The target is a cytoplasmic protein from Betaproteobacteria, possibly just one domain of it.

Target sequence: MNTYRLIIHNRDRLLGHFESSTPSSREAIKEIADCLKRNGYQLELLVAYDERRLVESTSDGVRLLSSEPLFKPAPLDM

Starting antibody Fv, with its heavy (HC) and light (LC) chains each numbered sequentially: VH: QVQLVQSGAEVKKPGASVKVSCKASGYTFTGWTSHWVRQAPGQGLEWIGKIHPDYLLKHFNQKFEDRATLTVDRSTSTVYMELSSLRSEDTAVYYCAKTDGSGNVYWGQGTTVTVSS VL: DIQMTQSPSSLSASVGDRVTITCRTSGNDDNNLAWYQQKPGKAPKLLIYNADSLQDAVPSRFSGSGSGTDYTLTISSLQPEDFATYYCQHRPVSSHTFGGGTKVEIK

A model of the two together, with the target as the first chain:
Amino acid sequence: MNTYRLIIHNRDRLLGHFESSTPSSREAIKEIADCLKRNGYQLELLVAYDERRLVESTSDGVRLLSSEPLFKPAPLDM
Amino acid sequence: QVQLVQSGAEVKKPGASVKVSCKASGYTFTGWTSHWVRQAPGQGLEWIGKIHPDYLLKHFNQKFEDRATLTVDRSTSTVYMELSSLRSEDTAVYYCAKTDGSGNVYWGQGTTVTVSS
Amino acid sequence: DIQMTQSPSSLSASVGDRVTITCRTSGNDDNNLAWYQQKPGKAPKLLIYNADSLQDAVPSRFSGSGSGTDYTLTISSLQPEDFATYYCQHRPVSSHTFGGGTKVEIK
Repeated sequence: MNTYRLIIHNRDRLLGHFESSTPSSREAIKEIADCLKRNGYQLELLVAYDERRLVESTSDGVRLLSSEPLFKPAPLDM
Repeated sequence: QVQLVQSGAEVKKPGASVKVSCKASGYTFTGWTSHWVRQAPGQGLEWIGKIHPDYLLKHFNQKFEDRATLTVDRSTSTVYMELSSLRSEDTAVYYCAKTDGSGNVYWGQGTTVTVSS
Repeated sequence: DIQMTQSPSSLSASVGDRVTITCRTSGNDDNNLAWYQQKPGKAPKLLIYNADSLQDAVPSRFSGSGSGTDYTLTISSLQPEDFATYYCQHRPVSSHTFGGGTKVEIK
């Protein structure tokens, strides 16, 4: 399941993001993006298809320390 | 008060690299995107690229994408622009800039980079 | 990247003249176009943002107009301090592009 992150700007200031990782994420991102674009915000979309995992090798085996989405740019019109 | 202070003038030979610094003060460094713009002698303005210090989001003018590198040192509120494989046509004044939330654009004092054989 | 065509490249005018500078873009995402003034030896100064919005502390004789691919900066009555080079800039999130500049000289 992909994670979608919509980065939101106003006049070259990054305000934050909207993130979605549900089966309907593409539709949700489009709905929010269309609304924000109509109201003068500038947007860019990042999508994570994979995760970066940090692990530790111990005497008891491999331990998962963290798992983070690997975001890459994607077209807003998708 | 917003201040952008750049490193000093550089003289380089063709094929070398240059790294220009831009230290920011008087605003929340991590909240705003930093831009790099250059101006060759007697020529117009040319945008090189930008970097956001929190998200590390980067965008480049296609002309520079394979030669320009933008990095941030958050502990010193400093942005760096490195341009590799220098040519004589890279001779210019290099500016860092940022736009605040009210639309004001703040510029560094400029850094002259001279590339000559 | 978006291409920017700015015209004229230079012009001569007298104090009191109405001056018009144009900028044409190869693409149209929104009205995220700015106008800058630059005097010799100085960093550029923002005049107009979002095509037609006047930046704070900029004299009201400056105005911007246009949408889509065609944009105009107008100086309604040229003053001696307006002798400068003017640049348009398209500023979408993913890239920024300056026009070639228009040098305004006193006749």

Every structure and outcome here is computed, and none rests on a binding measurement.

Q: Is a candidate with HC Tyr55 to Phe and LC Tyr49 to Phe predicted to bind more tightly than the template (the best design so far, here the starting one)?

A: No, predicted binding is weaker. In the template, HC Tyr55 in CDR-H2 lies against target Ile7, Leu14 and His17 and hydrogen-bonds to His17, while framework LC Tyr49 rests on target Arg11. Phe keeps each ring but drops its hydroxyl. Losing the His17 bond is a plausible cost, but the candidate has no reliable pose in which to check.

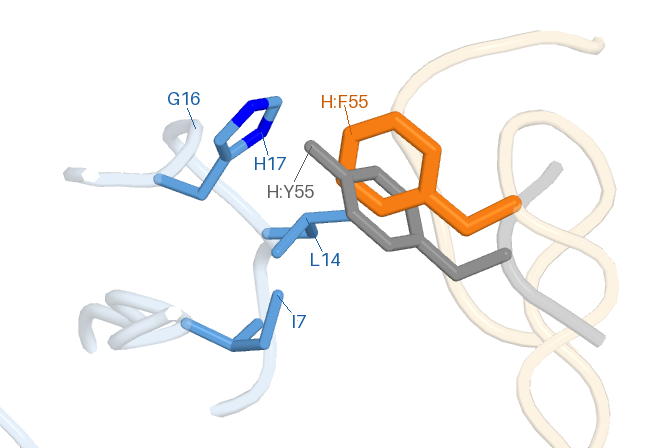
HC Tyr55 to Phe beside target Ile7, Leu14 and His17, with the old side chain gray, the new one orange and target residues blue. Dashes in these pictures mark polar contacts in a single prediction; the text follows the consensus of the predictions, so the two can differ.

Q: Should HC Tyr55 to Leu with LC Tyr49 to Gly be considered a predicted gain of binding?

A: No, it is predicted to lose a great deal. Both rings are now gone, which may strip cover from target Ile7, Leu14 and His17 at one site and Arg11 at the other. The pose is again uncertain, and neither substitution can be blamed alone.

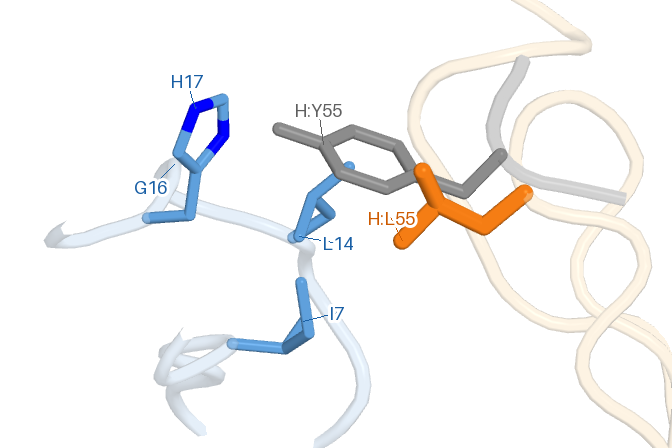
HC Tyr55 to Leu near target Ile7, Leu14 and His17.

Q: I need a binder at least as good as the template. Does HC Tyr55 to Leu, Leu57 to Ile and Ser102 to Gly, with LC Asn32 to Tyr, clear that bar?

A: No, it is predicted to fall short. Besides Tyr55, this alters HC Leu57, which leans on target Ile7 and Leu46, and HC Ser102, which has a backbone hydrogen bond with target Arg11. LC Asn32 has no lasting contact to give up. With no dependable pose, the cause stays open.

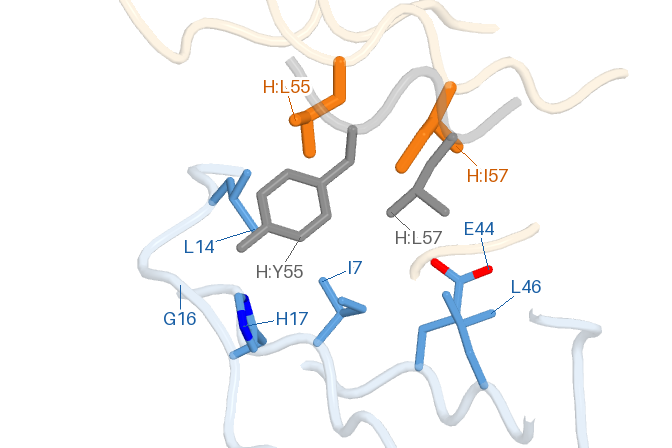
HC Tyr55 to Leu and Leu57 to Ile, with target Ile7, Leu14, His17, Glu44 and Leu46.

Q: What is the expected outcome of HC Thr33 to Trp with HC Gly103 to Ser?

A: Binding is likely improved. Thr33 in CDR-H1 only grazes target Asp12, whereas the broad Trp ring settles against it, probably filling spare room. Gly103 in CDR-H3 brushes target Arg11 and Ser103 makes no regular contact, though LC Asn32 now meets Arg11. The contacts point to Trp33, but it is not tested alone. Both substitutions enter the template.

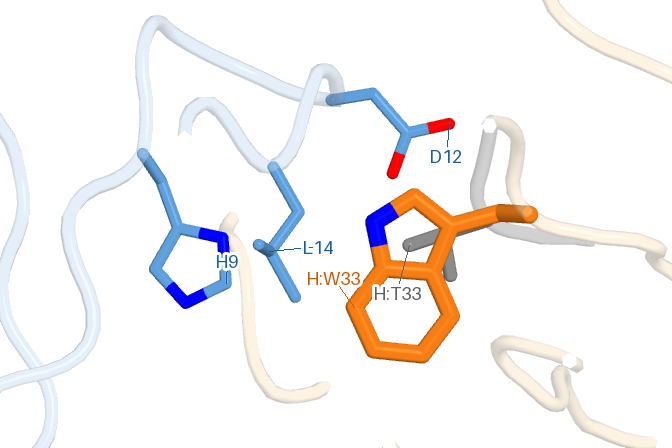
HC Thr33 to Trp beside target His9, Asp12 and Leu14.

Q: Would HC Thr99 to Leu change predicted binding to the target?

A: Yes, modelled binding is stronger. Thr99 in CDR-H3 hydrogen-bonds to target Asp12, and Leu trades that bond for nonpolar contact with the same residue. Asp12 has other polar partners in the starting design, HC His35 and Lys50, so a snug fit may be worth more here than another hydrogen bond. Leu99 joins the template.

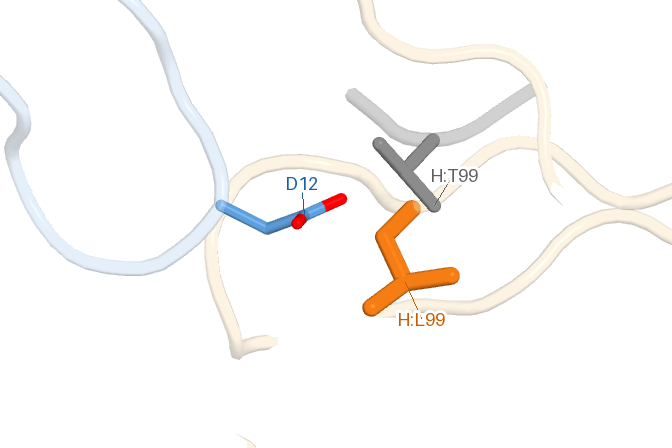
HC Thr99 to Leu next to target Asp12.

Q: Would ordering LC Val93 to Ser give me a better binder than I have now?

A: No, a much worse one by prediction. Val93 in CDR-L3 sits against target His9, Gln42 and Glu44, all strand residues. The smaller, polar Ser may cover too little of this surface in the present template, though the candidate cannot be placed with confidence.

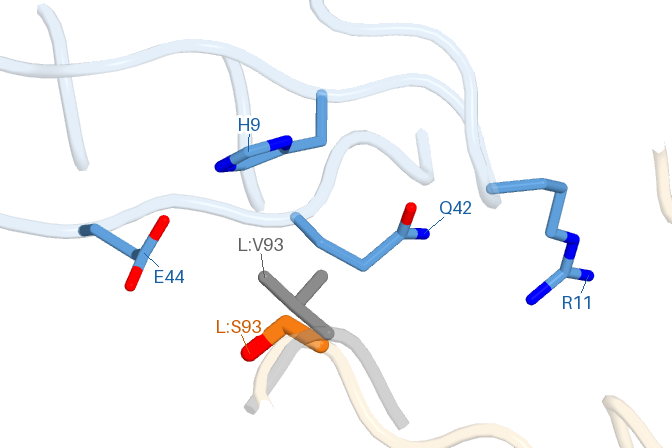
LC Val93 to Ser, laid onto the earlier design's pose, with target His9, Arg11, Gln42 and Glu44.

Q: Is HC Gly31 to Thr with LC Val93 to Ser predicted to bind more tightly than the template?

A: No, computed binding is far weaker. Ser93 keeps only target Gln42 from the patch Val covers, and HC Lys50 loses its salt bridge to target Asp12. Yet Thr31 in CDR-H1 lies against target Arg13 and Leu14 and bonds backbone to backbone with Leu14, which Gly hardly reaches. HC Trp32 also meets Asp12, and HC Trp33 and His52 hydrogen-bond to target His9. These additions do not rescue Ser93.

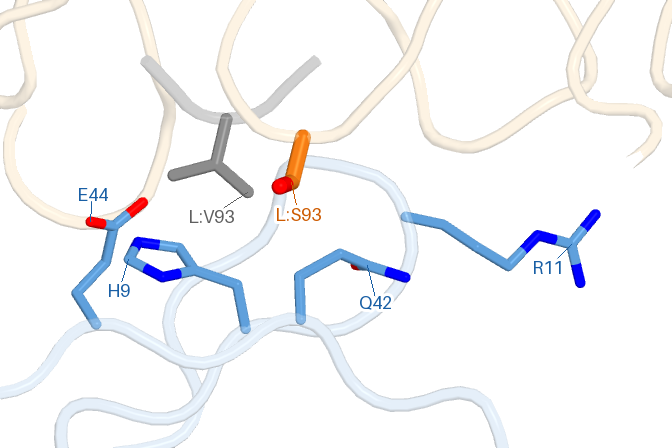
LC Val93 to Ser near target His9, Arg11, Gln42 and Glu44.

Q: Does HC Gly31 to Thr with LC Asn32 to Asp count as a predicted gain of binding?

A: No, it is expected to lose binding. Thr31 again forms the backbone bond with target Leu14. In CDR-L1, Asn32 touches target Arg11, but Asp holds no stable contact despite its complementary charge. That loss may contribute, though either substitution could be responsible.

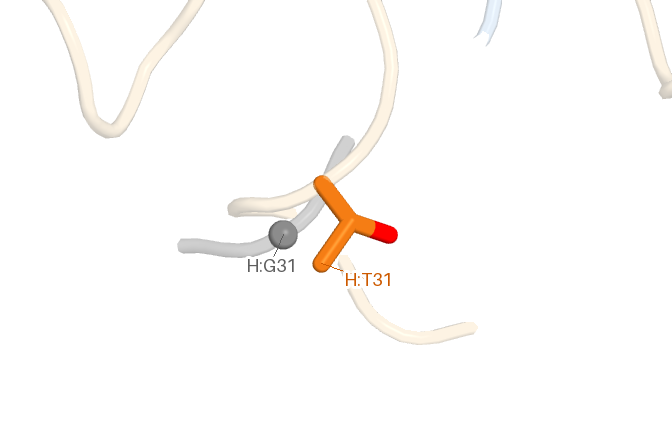
HC Gly31 to Thr, with no target residue close enough to be drawn.

Q: Does HC Gly31 to Thr with HC Ser103 to Asp at least match the template?

A: No, the prediction falls far short. Thr31 only skims target Leu14, as Gly does. Asp103 comes just within reach of target Arg11, which Ser does not engage, but forms no salt bridge. These small shifts do not explain so large a drop.

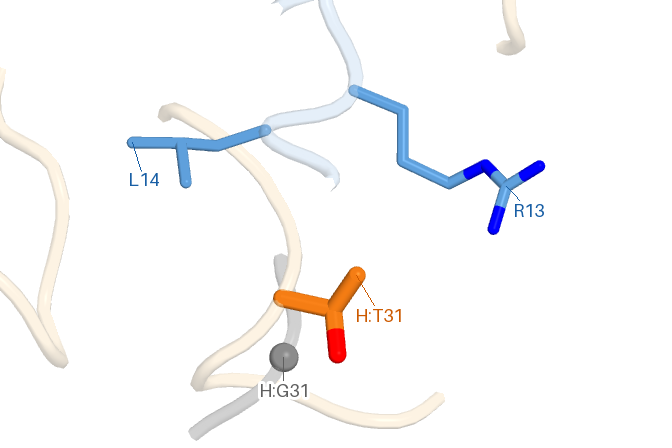
HC Gly31 to Thr near target Arg13 and Leu14.

Q: What outcome is expected from HC Trp33 to Asn, His52 to Val and Leu99 to Asn, with LC Asp30 to Glu?

A: Binding is likely much impaired. Trp33 covers target His9 and Asp12; Asn33 hydrogen-bonds to both, and Asn99 still touches Asp12. Val52 meets His9 where His52 meets target Leu14, and Glu30 loses the faint contact of Asp30 with target Arg11 and Gln42. HC Trp32 and Ser102 let go of target Arg13 and Arg11, while fresh contacts form elsewhere with target Arg5, Arg11 and Leu14. One reading is that small polar groups cannot replace bulk around Asp12, even when they add hydrogen bonds.

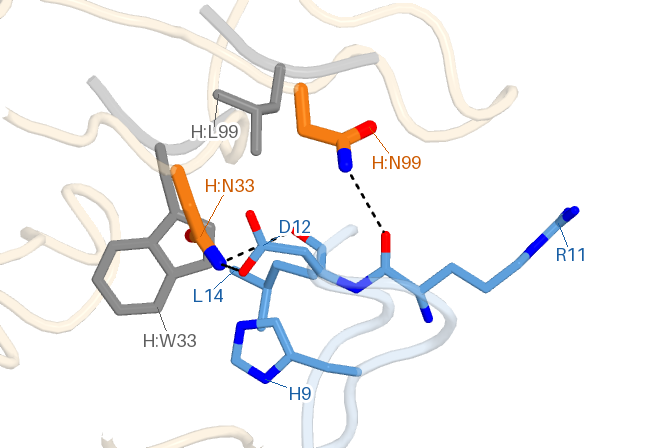
HC Trp33 to Asn and Leu99 to Asn, with target His9, Arg11, Asp12 and Leu14.

Q: Would LC Gln55 to Ala make any difference to predicted binding?

A: Yes, the candidate is predicted to bind more weakly. Neither residue at this CDR-L2 position has a sustained contact with the target, so the interface offers no explanation. Gln may help support the antibody's own loops.

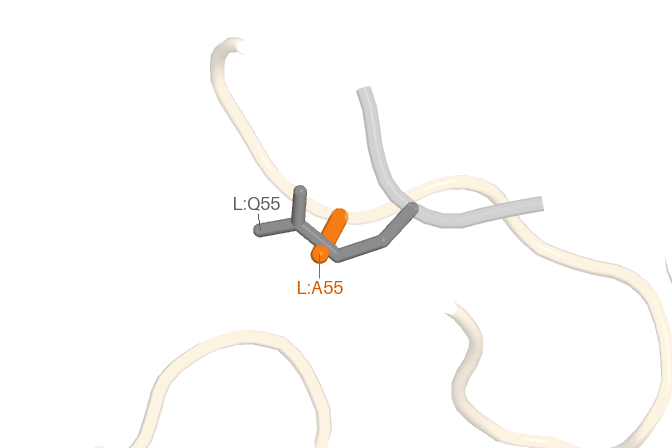
LC Gln55 to Ala, with no target residue near enough to show.

Q: Would ordering HC His52 to Asn and Asp54 to Glu, with LC Asn32 to Asp and Val93 to Ser, give me a better binder?

A: Yes, a better one by prediction. In CDR-H2, Asn52 leaves target Leu14 to nestle against and hydrogen-bond with target His9. The longer Glu54 reaches Leu14, which Asp54 does not. HC Gly31 gains a backbone bond with Leu14, Trp32 meets target Asp12, and Trp33 hydrogen-bonds to His9. On the other side, LC Asp32 and HC Ser102 lose target Arg11, LC Ser93 keeps only target Gln42, and the HC Lys50 salt bridge disappears.

Ser93 and Asp32 both appear in earlier losing candidates, so the CDR-H2 pair may be what makes the difference. That is an inference, and the unsuccessful Thr31 and Ser93 candidate shows many of the same contact shifts. All four substitutions enter the template.

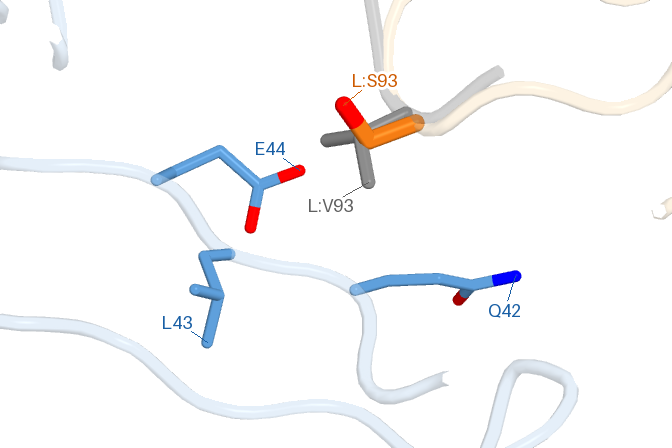
LC Val93 to Ser, with the old binder laid onto the new pose, near target Gln42, Leu43 and Glu44.

Q: Is HC Tyr55 to Met with LC Ser93 to Gly predicted to bind more tightly than the template?

A: No, modelled binding is much weaker. Tyr55 now spans target Ile7, Leu14, His17 and Leu46. Flexible Met retains Ile7 and His17 but not the hydrogen bond, and Gly93 scarcely reaches target Gln42. HC His59 gains packing against target Glu44 while HC Trp33 loses it. Thinner coverage at both substituted sites is a likely cause.

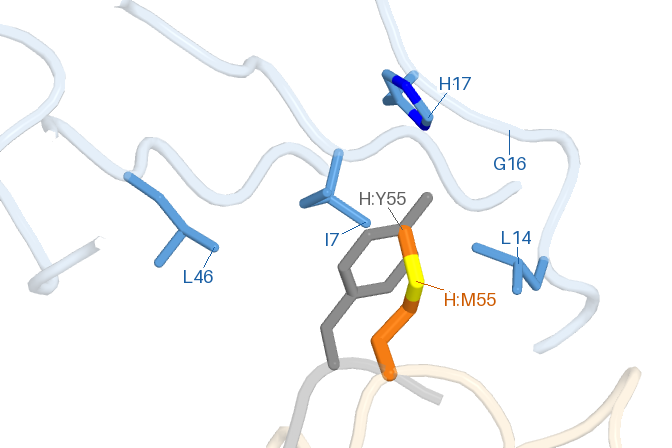
HC Tyr55 to Met among target Ile7, Leu14, His17 and Leu46.

Q: Should HC Trp32 to Phe with HC Trp33 to Ile be considered a predicted gain of binding?

A: No, a large loss is predicted. Phe32 keeps target Arg13 but leaves Asp12. Ile33 still touches target His9 and Asp12 and keeps the backbone bond to Asp12, but lacks the ring NH to bond with His9 and no longer reaches target Glu44. CDR-H2 shifts too: Asn52 switches its hydrogen bond from His9 to Glu44, Tyr55 loses packing on target His17, and Leu57 trades target Ile7 for Pro73. The large rings may therefore also help seat the neighboring loop.

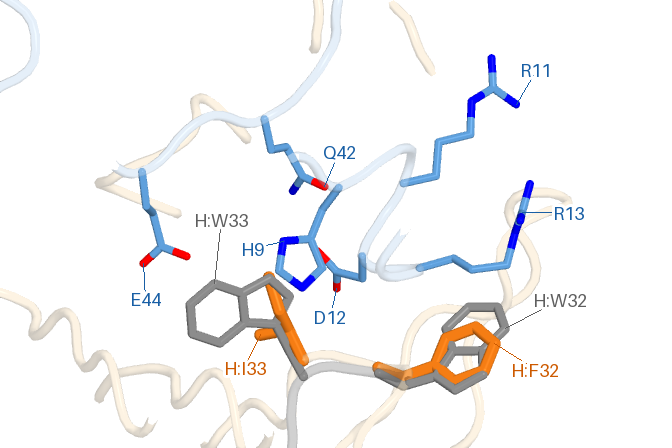
HC Trp33 to Ile and Trp32 to Phe, with target His9, Asp12, Arg13 and Glu44.

Q: I want nothing below the template. Does HC Gly31 to Asp and Leu57 to Phe, with LC Tyr49 to Thr and Ser93 to Phe, clear that bar?

A: No, it is expected to fall short. Asp31 preserves the backbone bond with target Leu14, and LC position 49 stays clear of the target before and after. Phe57 keeps target Glu44 and Leu46 but swaps Ile7 for Pro73, and HC Trp33 loses Glu44. Phe93 spreads from target Gln42 onto His9, Arg11 and Glu44, and the HC Lys50 salt bridge to target Asp12 returns. The contacts give no clear verdict, though the larger rings may disturb the fit.

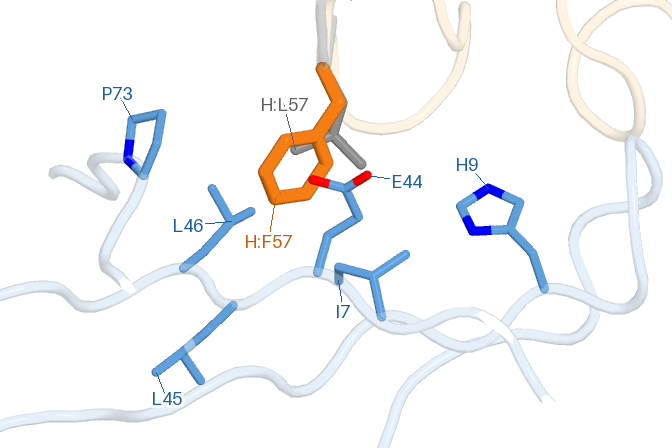
HC Leu57 to Phe near target Ile7, Glu44, Leu46 and Pro73.

Q: What is the expected outcome of HC Thr30 to Val, Tyr55 to Phe and Leu99 to Tyr, with LC Asn50 to Gly?

A: Binding is likely impaired. Phe55 keeps target Ile7 and Leu14 and picks up Arg5, but loses Leu46 and His17, hydrogen bond included. Little else changes: Val30 grazes Leu14 as Thr does, Tyr99 meets target Asp12 as Leu does, Gly50 gives up a faint touch on target Arg11, and HC His59 gains packing against target Glu44. The missing Tyr55 hydroxyl is the most apparent suspect, though it is not isolated.

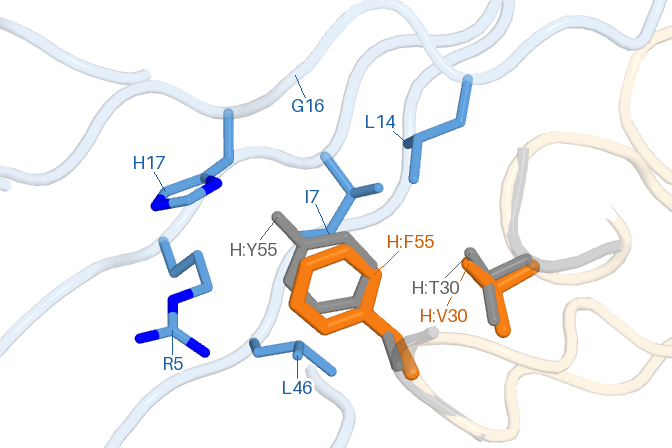
HC Tyr55 to Phe and Thr30 to Val, with target Arg5, Ile7, Leu14, His17 and Leu46.

The best design overall carries HC Thr33 to Trp, His52 to Asn, Asp54 to Glu, Thr99 to Leu and Gly103 to Ser, with LC Asn32 to Asp and Val93 to Ser. It is predicted to bind far better than the starting design, with moderate confidence in the modelled interface.

Final sequences: VH: QVQLVQSGAEVKKPGASVKVSCKASGYTFTGWWSHWVRQAPGQGLEWIGKINPEYLLKHFNQKFEDRATLTVDRSTSTVYMELSSLRSEDTAVYYCAKLDGSSNVYWGQGTTVTVSS VL: DIQMTQSPSSLSASVGDRVTITCRTSGNDDNDLAWYQQKPGKAPKLLIYNADSLQDAVPSRFSGSGSGTDYTLTISSLQPEDFATYYCQHRPSSSHTFGGGTKVEIK

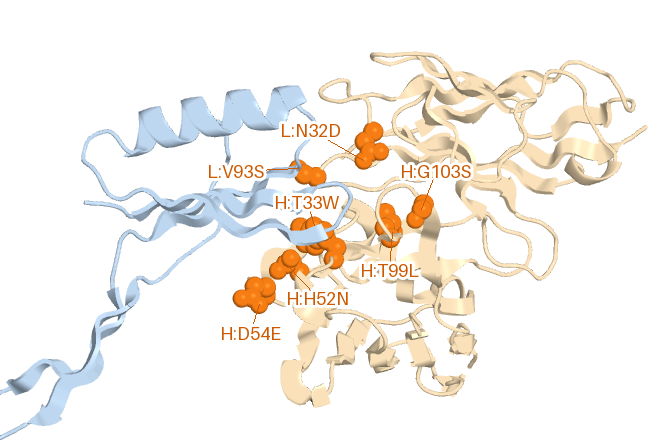
The whole final complex, with the target pale blue, the binder pale orange and side chains that differ from the start as orange spheres.

The predictions favor a binder that works mainly through its heavy chain. Around target Asp12 they favor bulk, from HC Trp32, Trp33 and Leu99, with His35 supplying a hydrogen bond. Leu99 is the only gain shown by a lone substitution. Target His9 takes hydrogen bonds from HC Trp33 and Asn52, and target Glu44 takes one from HC His59. The strand surface of target Ile7, Leu14, His17 and Leu46 suits a hydroxyl-bearing ring at HC Tyr55, flanked by aliphatic Leu57 and the long Glu54. HC Gly31 bonds to target Leu14 without needing a side chain. LC position 93 depends on context: Ser is costly alone but tolerated alongside the other final substitutions.

The predictions disfavor every candidate that replaces HC Tyr55, shrinks Trp33 or adds a side chain at Gly31, although those changes always come with others. LC Gln55 is best kept despite lying off the interface. Acidic residues placed near target Arg11 yield no salt bridge, and extra hydrogen bonds alone are a poor guide to predicted binding.